# Side-chain changes in a minibinder against a Halorubrum DUF3892 protein

The target is a DUF3892 domain-containing protein from Halorubrum.

Target sequence: MPNPDYVITEVSYDNDHSRITHVKRAVYDDSENTFGSESVTSRQTVVNSIESGDEYYTVPPDGNGGYTWGDSVDVVNINGEKFIRTDGNRVRGDNLGELPEF

Starting binder sequence: NEKAFEKMIRKFDRVAEIQLRRAEELGNEELRERYKKYVDFLREKLKREIKEEGASEEEMEEKFLEMVKILKKILEELKKKQ

A model of the two together, with the target as the first chain:
Amino acid sequence: MPNPDYVITEVSYDNDHSRITHVKRAVYDDSENTFGSESVTSRQTVVNSIESGDEYYTVPPDGNGGYTWGDSVDVVNINGEKFIRTDGNRVRGDNLGELPEF
Amino acid sequence: NEKAFEKMIRKFDRVAEIQLRRAEELGNEELRERYKKYVDFLREKLKREIKEEGASEEEMEEKFLEMVKILKKILEELKKKQ
Repeated sequence: MPNPDYVITEVSYDNDHSRITHVKRAVYDDSENTFGSESVTSRQTVVNSIESGDEYYTVPPDGNGGYTWGDSVDVVNINGEKFIRTDGNRVRGDNLGELPEF
Repeated sequence: NEKAFEKMIRKFDRVAEIQLRRAEELGNEELRERYKKYVDFLREKLKREIKEEGASEEEMEEKFLEMVKILKKILEELKKKQ
């Protein structure tokens, strides 16, 4: 069972849909296997959080009004530019998989 | 307290993995190997200091942040000598 510090439930892209600008995240509560209130969080805050040792997972909808575990989120650094990705590829671009957009 | 200790060491290991990837990205195997030795040293130092003093969770966090700061500074210093 994943036990991250945060979960990401939704993602927001820029107008070109080329880059993530914000996410909705919540603190994961391992004792109840649930998470608290979501907050809109900037891309840079997520990057800084991960780089300080915080662990993130995506949690897409399960189709029944709840959530299912997605993938761990990593930061990749290519030529000094950082991207947030779940697939482990060293490719220029953000990718959090299939999450609802806001 | 044992749960907090394990969580802190796991957190250090995640930061270290990120830093080791950055060292590897420089393409200098000697630098990466030297940096890995510093990582291993700081990891053991963190474990000893938290364990020996019976550190509170607040004290563990302080030691963690200090070790992370040192770990990042060492990589920057090795990059300068490259």

All structures here were computed, and every binding outcome was judged from those models rather than measured.

## Candidate 1: K11M, R14N, E25D

With K11M, R14N and E25D in its first helix, the binder was predicted to bind worse than the starting design. The substitutions removed two positive charges and shortened an acidic side chain. Neither sequence settled into a reliable position on the target, so no particular contact could be blamed. The starting design remained the running best.

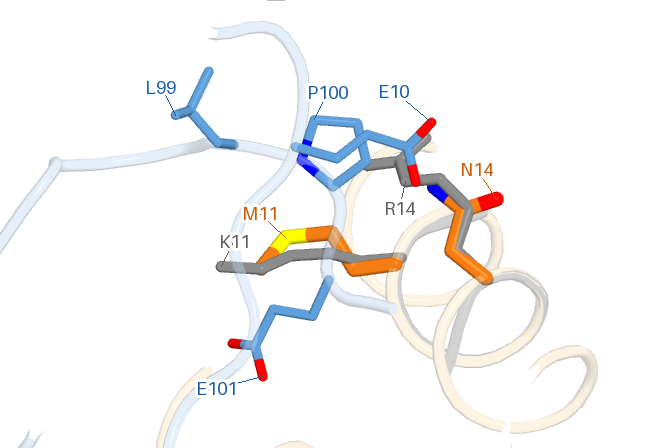
R14N and K11M near target E10, L99, P100 and E101, with the old binder overlaid on the new pose, old side chains in gray, new ones in orange and target residues in blue. Only one of the repeated predictions is pictured each time, with dashes for its possible hydrogen bonds; the text follows the consensus of the predictions, so the two can differ.

## Candidate 2: I18K

I18K, also in helix 1, was disfavored by the calculation. It exchanged a branched hydrophobic side chain for a long, charged one. The binder's placement was uncertain both before and after, leaving the drop unexplained, and I18 was kept.

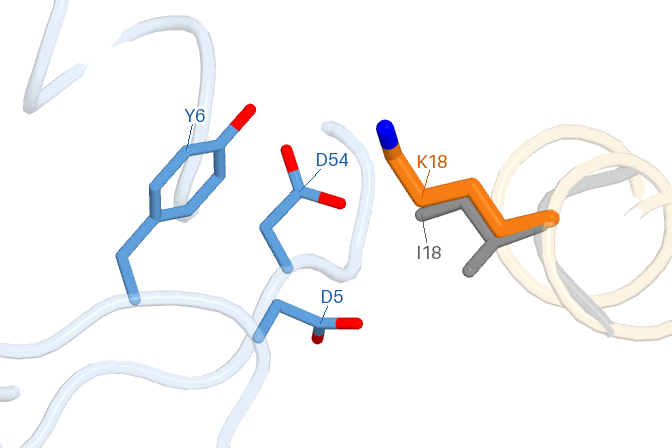
I18K with target D5, Y6 and D54, the old binder overlaid on the new pose.

## Candidate 3: R14Q

R14Q on its own reduced predicted binding. Glutamine can still form hydrogen bonds, but it lacks arginine's charge and reach. Either might have mattered on this acidic target, although without a dependable pose that was only a guess. R14 stayed.

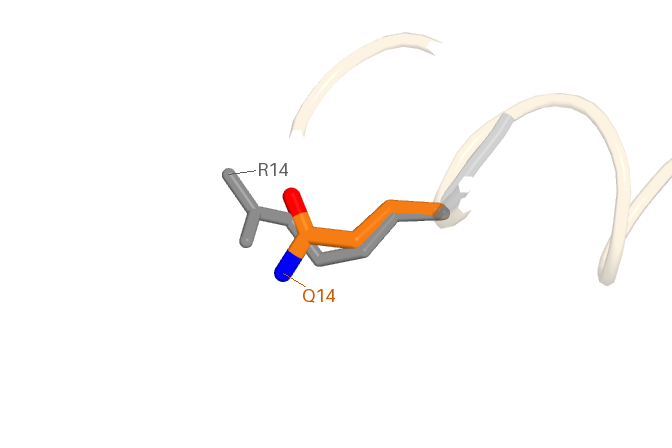
R14Q with the old binder overlaid on the new pose and no target residue near enough to draw.

## Candidate 4: I18H, R21K, R22H

The combination of I18H, R21K and R22H left predicted binding essentially unchanged. Helix 1 gained two imidazole rings and swapped one basic residue for another, yet the binder still had no well-defined docking position. A tie between two such uncertain models said little about these sites, and the substitutions were not carried forward.

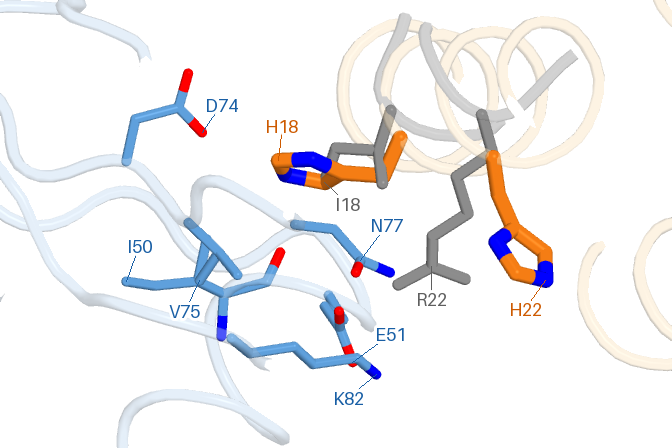
I18H and R22H with target I50, E51, D74, V75, N77 and K82.

## Candidate 5: V15E, E25N

V15E together with E25N was expected to give a weaker binder. The pair put a negative charge in place of a small hydrophobic residue and removed one farther along helix 1. There were no trustworthy contacts to compare, so the cause stayed open. Both were discarded.

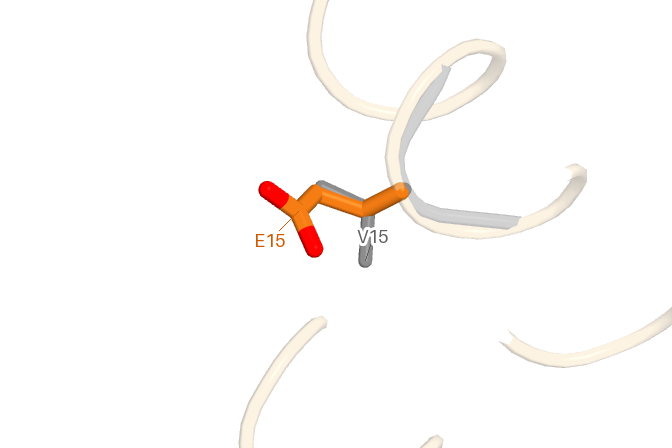
V15E with the old binder overlaid on the new pose and no target residue within drawing range.

## Candidate 6: R21W

The calculation disfavored R21W. Tryptophan offers a broad surface for packing, but putting it at binder position 21 cost a positive charge and did not produce a convincing complex. The running best kept its arginine.

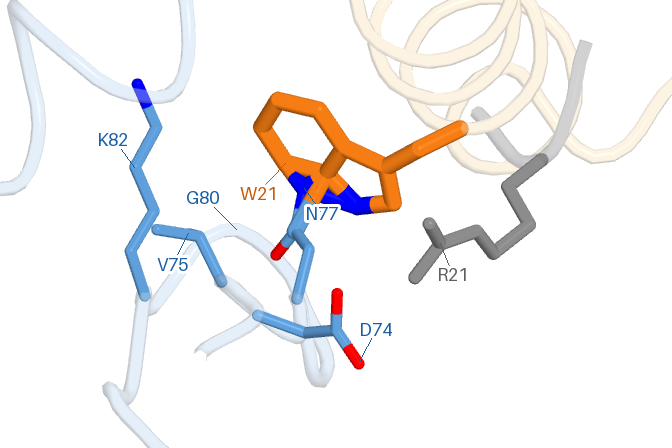
R21W with target D74, V75, N77, G80 and K82.

## Candidate 7: R14Y

R14Y was predicted to bind worse than the starting design, which stayed the running best. The pose was again unresolved. Both an amide and an aromatic ring had now fallen short of arginine as single substitutions here, hinting that its charge or long, flexible shape was useful.

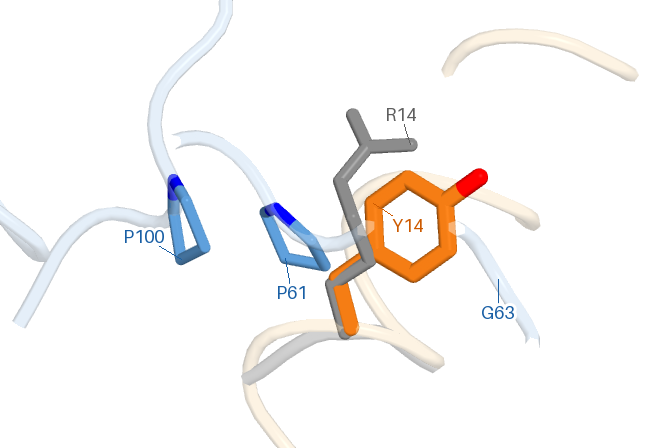
R14Y with target P61, G63 and P100, the old binder overlaid on the new pose.

## Candidate 8: K7N, I18L, R22W

Predicted binding improved with K7N, I18L and R22W, and this candidate became the running best. For the first time, the binder took up a well-defined position. Its L18 rested against E51 in a target helix, while W22 lay across target E51, V75, N77 and K82, bridging that helix and the nearby strands. N7 had no consistent contact with the target.

Unchanged residues in helix 1 now had identifiable partners. Binder R10 formed salt bridges with target D5 and E55, and K11 with D5 and D54. R14 hydrogen-bonded to the backbone of target G53, and E25 paired with target R90.

Charged and polar side chains have carbon-rich stems, so even a patch like the one around target E51 can support a leucine and an indole ring. That packing plausibly anchored the helix, but the three substitutions arrived together and none could be credited alone.

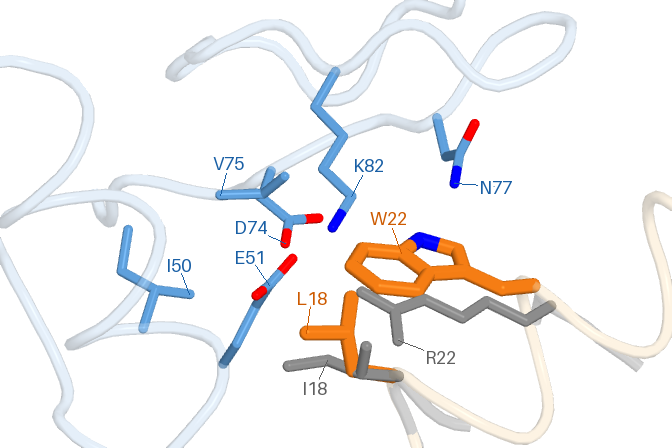
R22W and I18L with target I50, E51, D74, V75, N77 and K82.

## Candidate 9: K11H, L18K

Adding K11H and L18K to the running best gave what was expected to be a much weaker binder. The defined pose disappeared. Binder K11 had reached the acidic loop residues D5 and D54 of the target and leaned on G53, a role poorly suited to the shorter, mostly neutral histidine.

Lysine at position 18 might look like a natural partner for target E51, but the leucine there had been making a packing contact. Lysine had also fared poorly at this site in candidate 2. Either substitution could have caused the loss, and neither was kept.

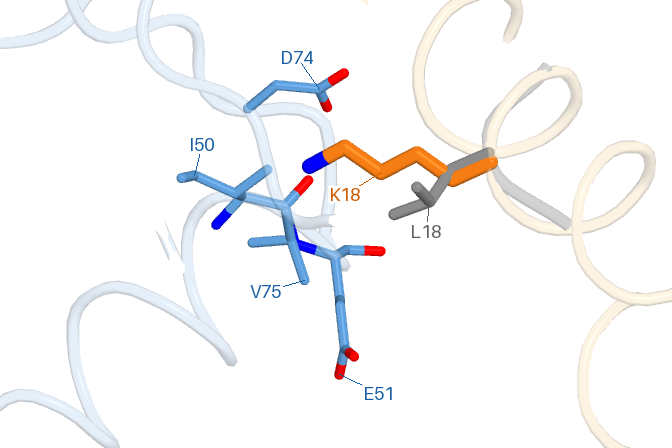
L18K with target I50, E51, D74 and V75, the variant overlaid on the earlier design's pose.

## Candidate 10: K11T

K11T alone sharply reduced predicted binding. The binder could no longer be placed with confidence, and this time the change was confined to one position. Threonine is short and uncharged, so it could not reproduce lysine's salt bridges to target D5 and D54. Its beta branch also suits a helix less well. The likeliest reading was that those salt bridges helped hold the pose together, and K11 was retained.

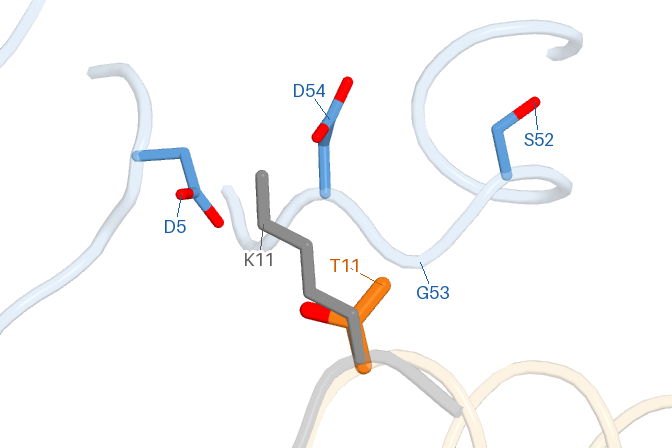
K11T with target D5, S52, G53 and D54, the variant overlaid on the earlier design's pose.

## Candidate 11: R14K, L18Q, E25D

R14K, L18Q and E25D were strongly disfavored as a set. Although every charge was preserved, the model no longer supported a definite pose.

Binder R14 had lain against target G53 and E55 while hydrogen-bonding to the G53 backbone, and lysine lacks its flat guanidinium group. Glutamine made the residue facing target E51 more polar. Aspartate shortened the side chain that had both touched and paired with target R90. Shape and reach may therefore have mattered as well as charge, though the effects could not be separated. The running best stood.

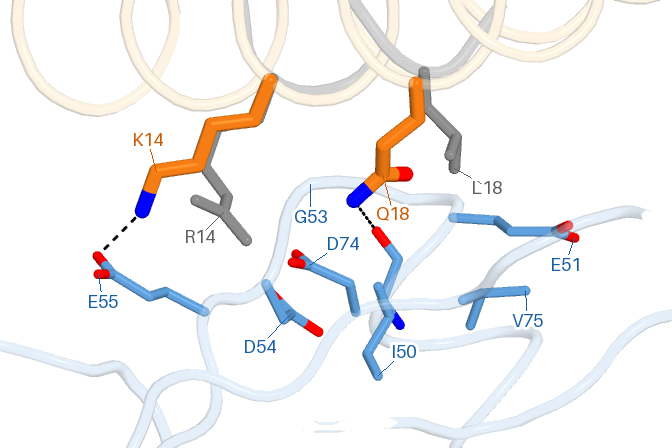
R14K and L18Q with target I50, E51, G53, D54, E55, D74 and V75.

## Candidate 12: R10K, K11Q, W22L

A binder carrying R10K, K11Q and W22L was predicted to bind far worse. It too lost its settled placement. Lysine kept the charge at position 10, but perhaps not the geometry that let arginine engage target D5 and E55. Glutamine at 11 could not form salt bridges, and leucine at 22 offered less surface than the tryptophan that had stretched from target E51 to K82.

Given the K11T result, losing K11 might have been enough by itself, so this candidate did not establish that R10 or W22 was indispensable. All three substitutions were dropped.

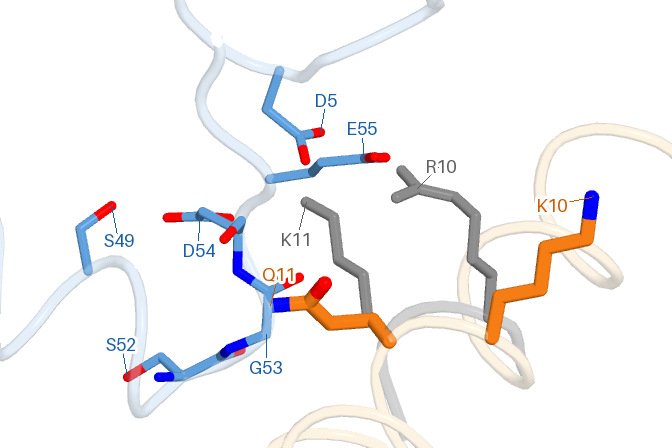
K11Q and R10K with target D5, S49, S52, G53, D54 and E55, the variant overlaid on the earlier design's pose.

## Candidate 13: F64H, K72H

F64H and K72H, both in the binder's third helix, were favored by the calculation and gave a new running best. Previously F64 had only grazed target S52, and K72 had only grazed E51. Now H64 hydrogen-bonded to the backbone of S52, while H72 did the same with E51 and also sat against it. Between them, binder V68 came into contact with S52.

Histidine combines a compact ring with nitrogens that can hydrogen-bond, which suits accessible backbone at the end of a target helix. The gain probably came from helix 3 joining the interface more fully, though each histidine's share was unknown.

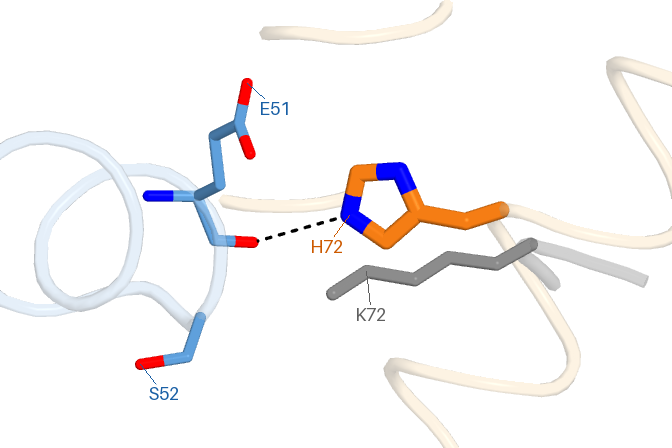
K72H with target E51 and S52.

## Candidate 14: K11N, R21K, E25H

Predicted binding fell steeply with K11N, R21K and E25H. No reliable pose survived. Each substitution altered a salt-bridging residue: binder K11 had paired with target D5 and D54, R21 with D74 on a strand, and E25 with R90 in a loop. Asparagine and histidine gave up the complementary charges, while lysine kept the charge with a different reach.

The result fitted the other replacements of K11, but it could not show how much positions 21 and 25 contributed. Candidate 13 remained the running best.

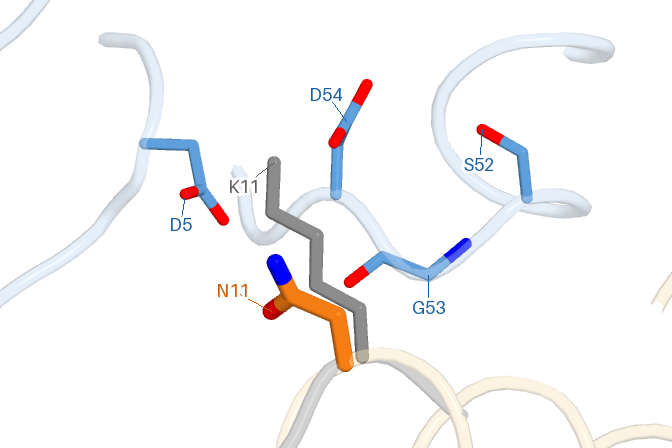
K11N with target D5, S52, G53 and D54, the variant overlaid on the earlier design's pose.

## Candidate 15: M8E, I50L, H72K

M8E, I50L and H72K were predicted to bind about as well as the running best. Binder positions 8 and 50, in helices 1 and 2, made no lasting target contact before or after. At position 72, the restored lysine formed a salt bridge with target E51 in place of histidine's backbone hydrogen bond and packing.

One interaction may have compensated for the other. Since H64 was still present, the tie also suggested that it mattered more than H72 in candidate 13, although the accompanying substitutions clouded that comparison. None of these changes was adopted.

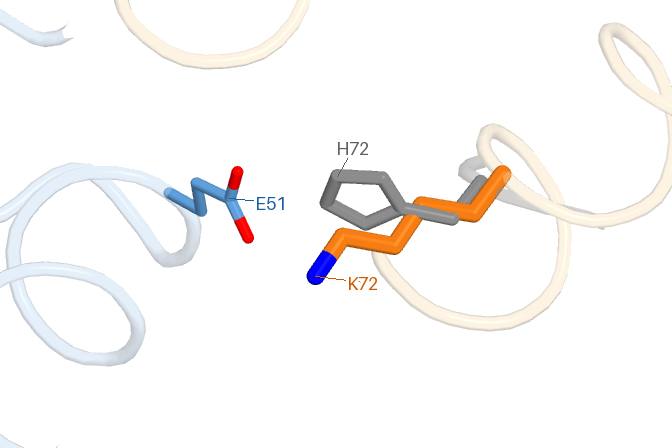
H72K with target E51.

## Candidate 16: L75Y

With L75Y, the design was expected to be a much stronger binder, and it became the running best. Neither leucine nor tyrosine at this position in binder helix 3 made a stable contact with the target, so direct contacts did not explain the gain. The larger ring may have changed how the binder's own helices fitted together and presented their interface residues, but that was speculation.

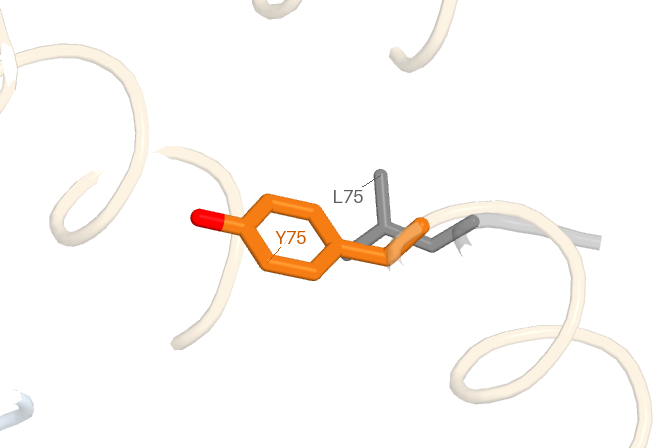
L75Y with no target residue close enough to be drawn.

## The resulting design

Candidate 16 was the best overall, carrying K7N, I18L, R22W, F64H, K72H and L75Y. It was predicted to bind far better than the starting design and had a confidently modelled interface.

Final binder sequence: NEKAFENMIRKFDRVAELQLRWAEELGNEELRERYKKYVDFLREKLKREIKEEGASEEEMEEKHLEMVKILHKIYEELKKKQ

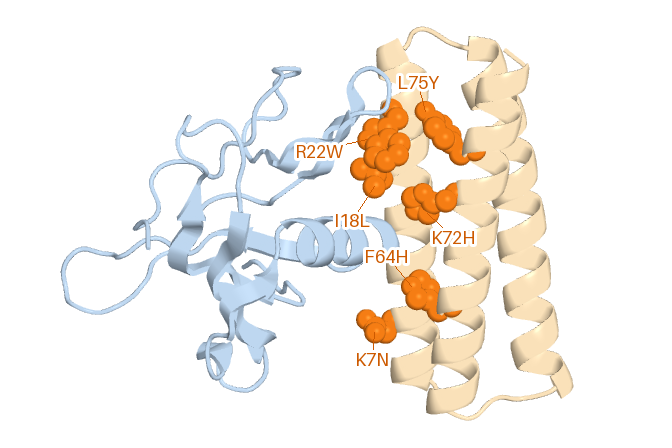
The whole final complex, with the target in pale blue, the binder in pale orange and side chains that differ from the start as orange spheres.

## What the predictions favor for this target

The predictions favored long, charged side chains along binder helix 1, with R10 and K11 facing the acidic cluster of target D5, D54 and E55, and R14 against the G53 backbone. K11 had the clearest support, since replacing it alone was enough to lose the pose. Farther along, R21 met target D74 and E25 met target R90.

Amid these charges, the favored designs used hydrophobic packing: binder V15 on target S52, L18 on E51, and W22 across E51, N77 and K82. In the final model, W22 also hydrogen-bonded to the backbone of target V75. From helix 3, H64 and H72 bonded to the backbone of target S52 and E51, with V68 packing between them, though lysine appeared tolerable at 72. Tyrosine was strongly preferred to leucine at binder position 75 despite making no steady target contact.

The calculations argued against short or neutral residues at binder position 11, glutamine or tyrosine at 14, lysine at 18 and tryptophan at 21, although the single substitutions at those last three sites were tested before a pose emerged. Even swaps of arginine to lysine or glutamate to aspartate deserve caution at this interface: they never appeared in an improved candidate, though they were only tried alongside other changes.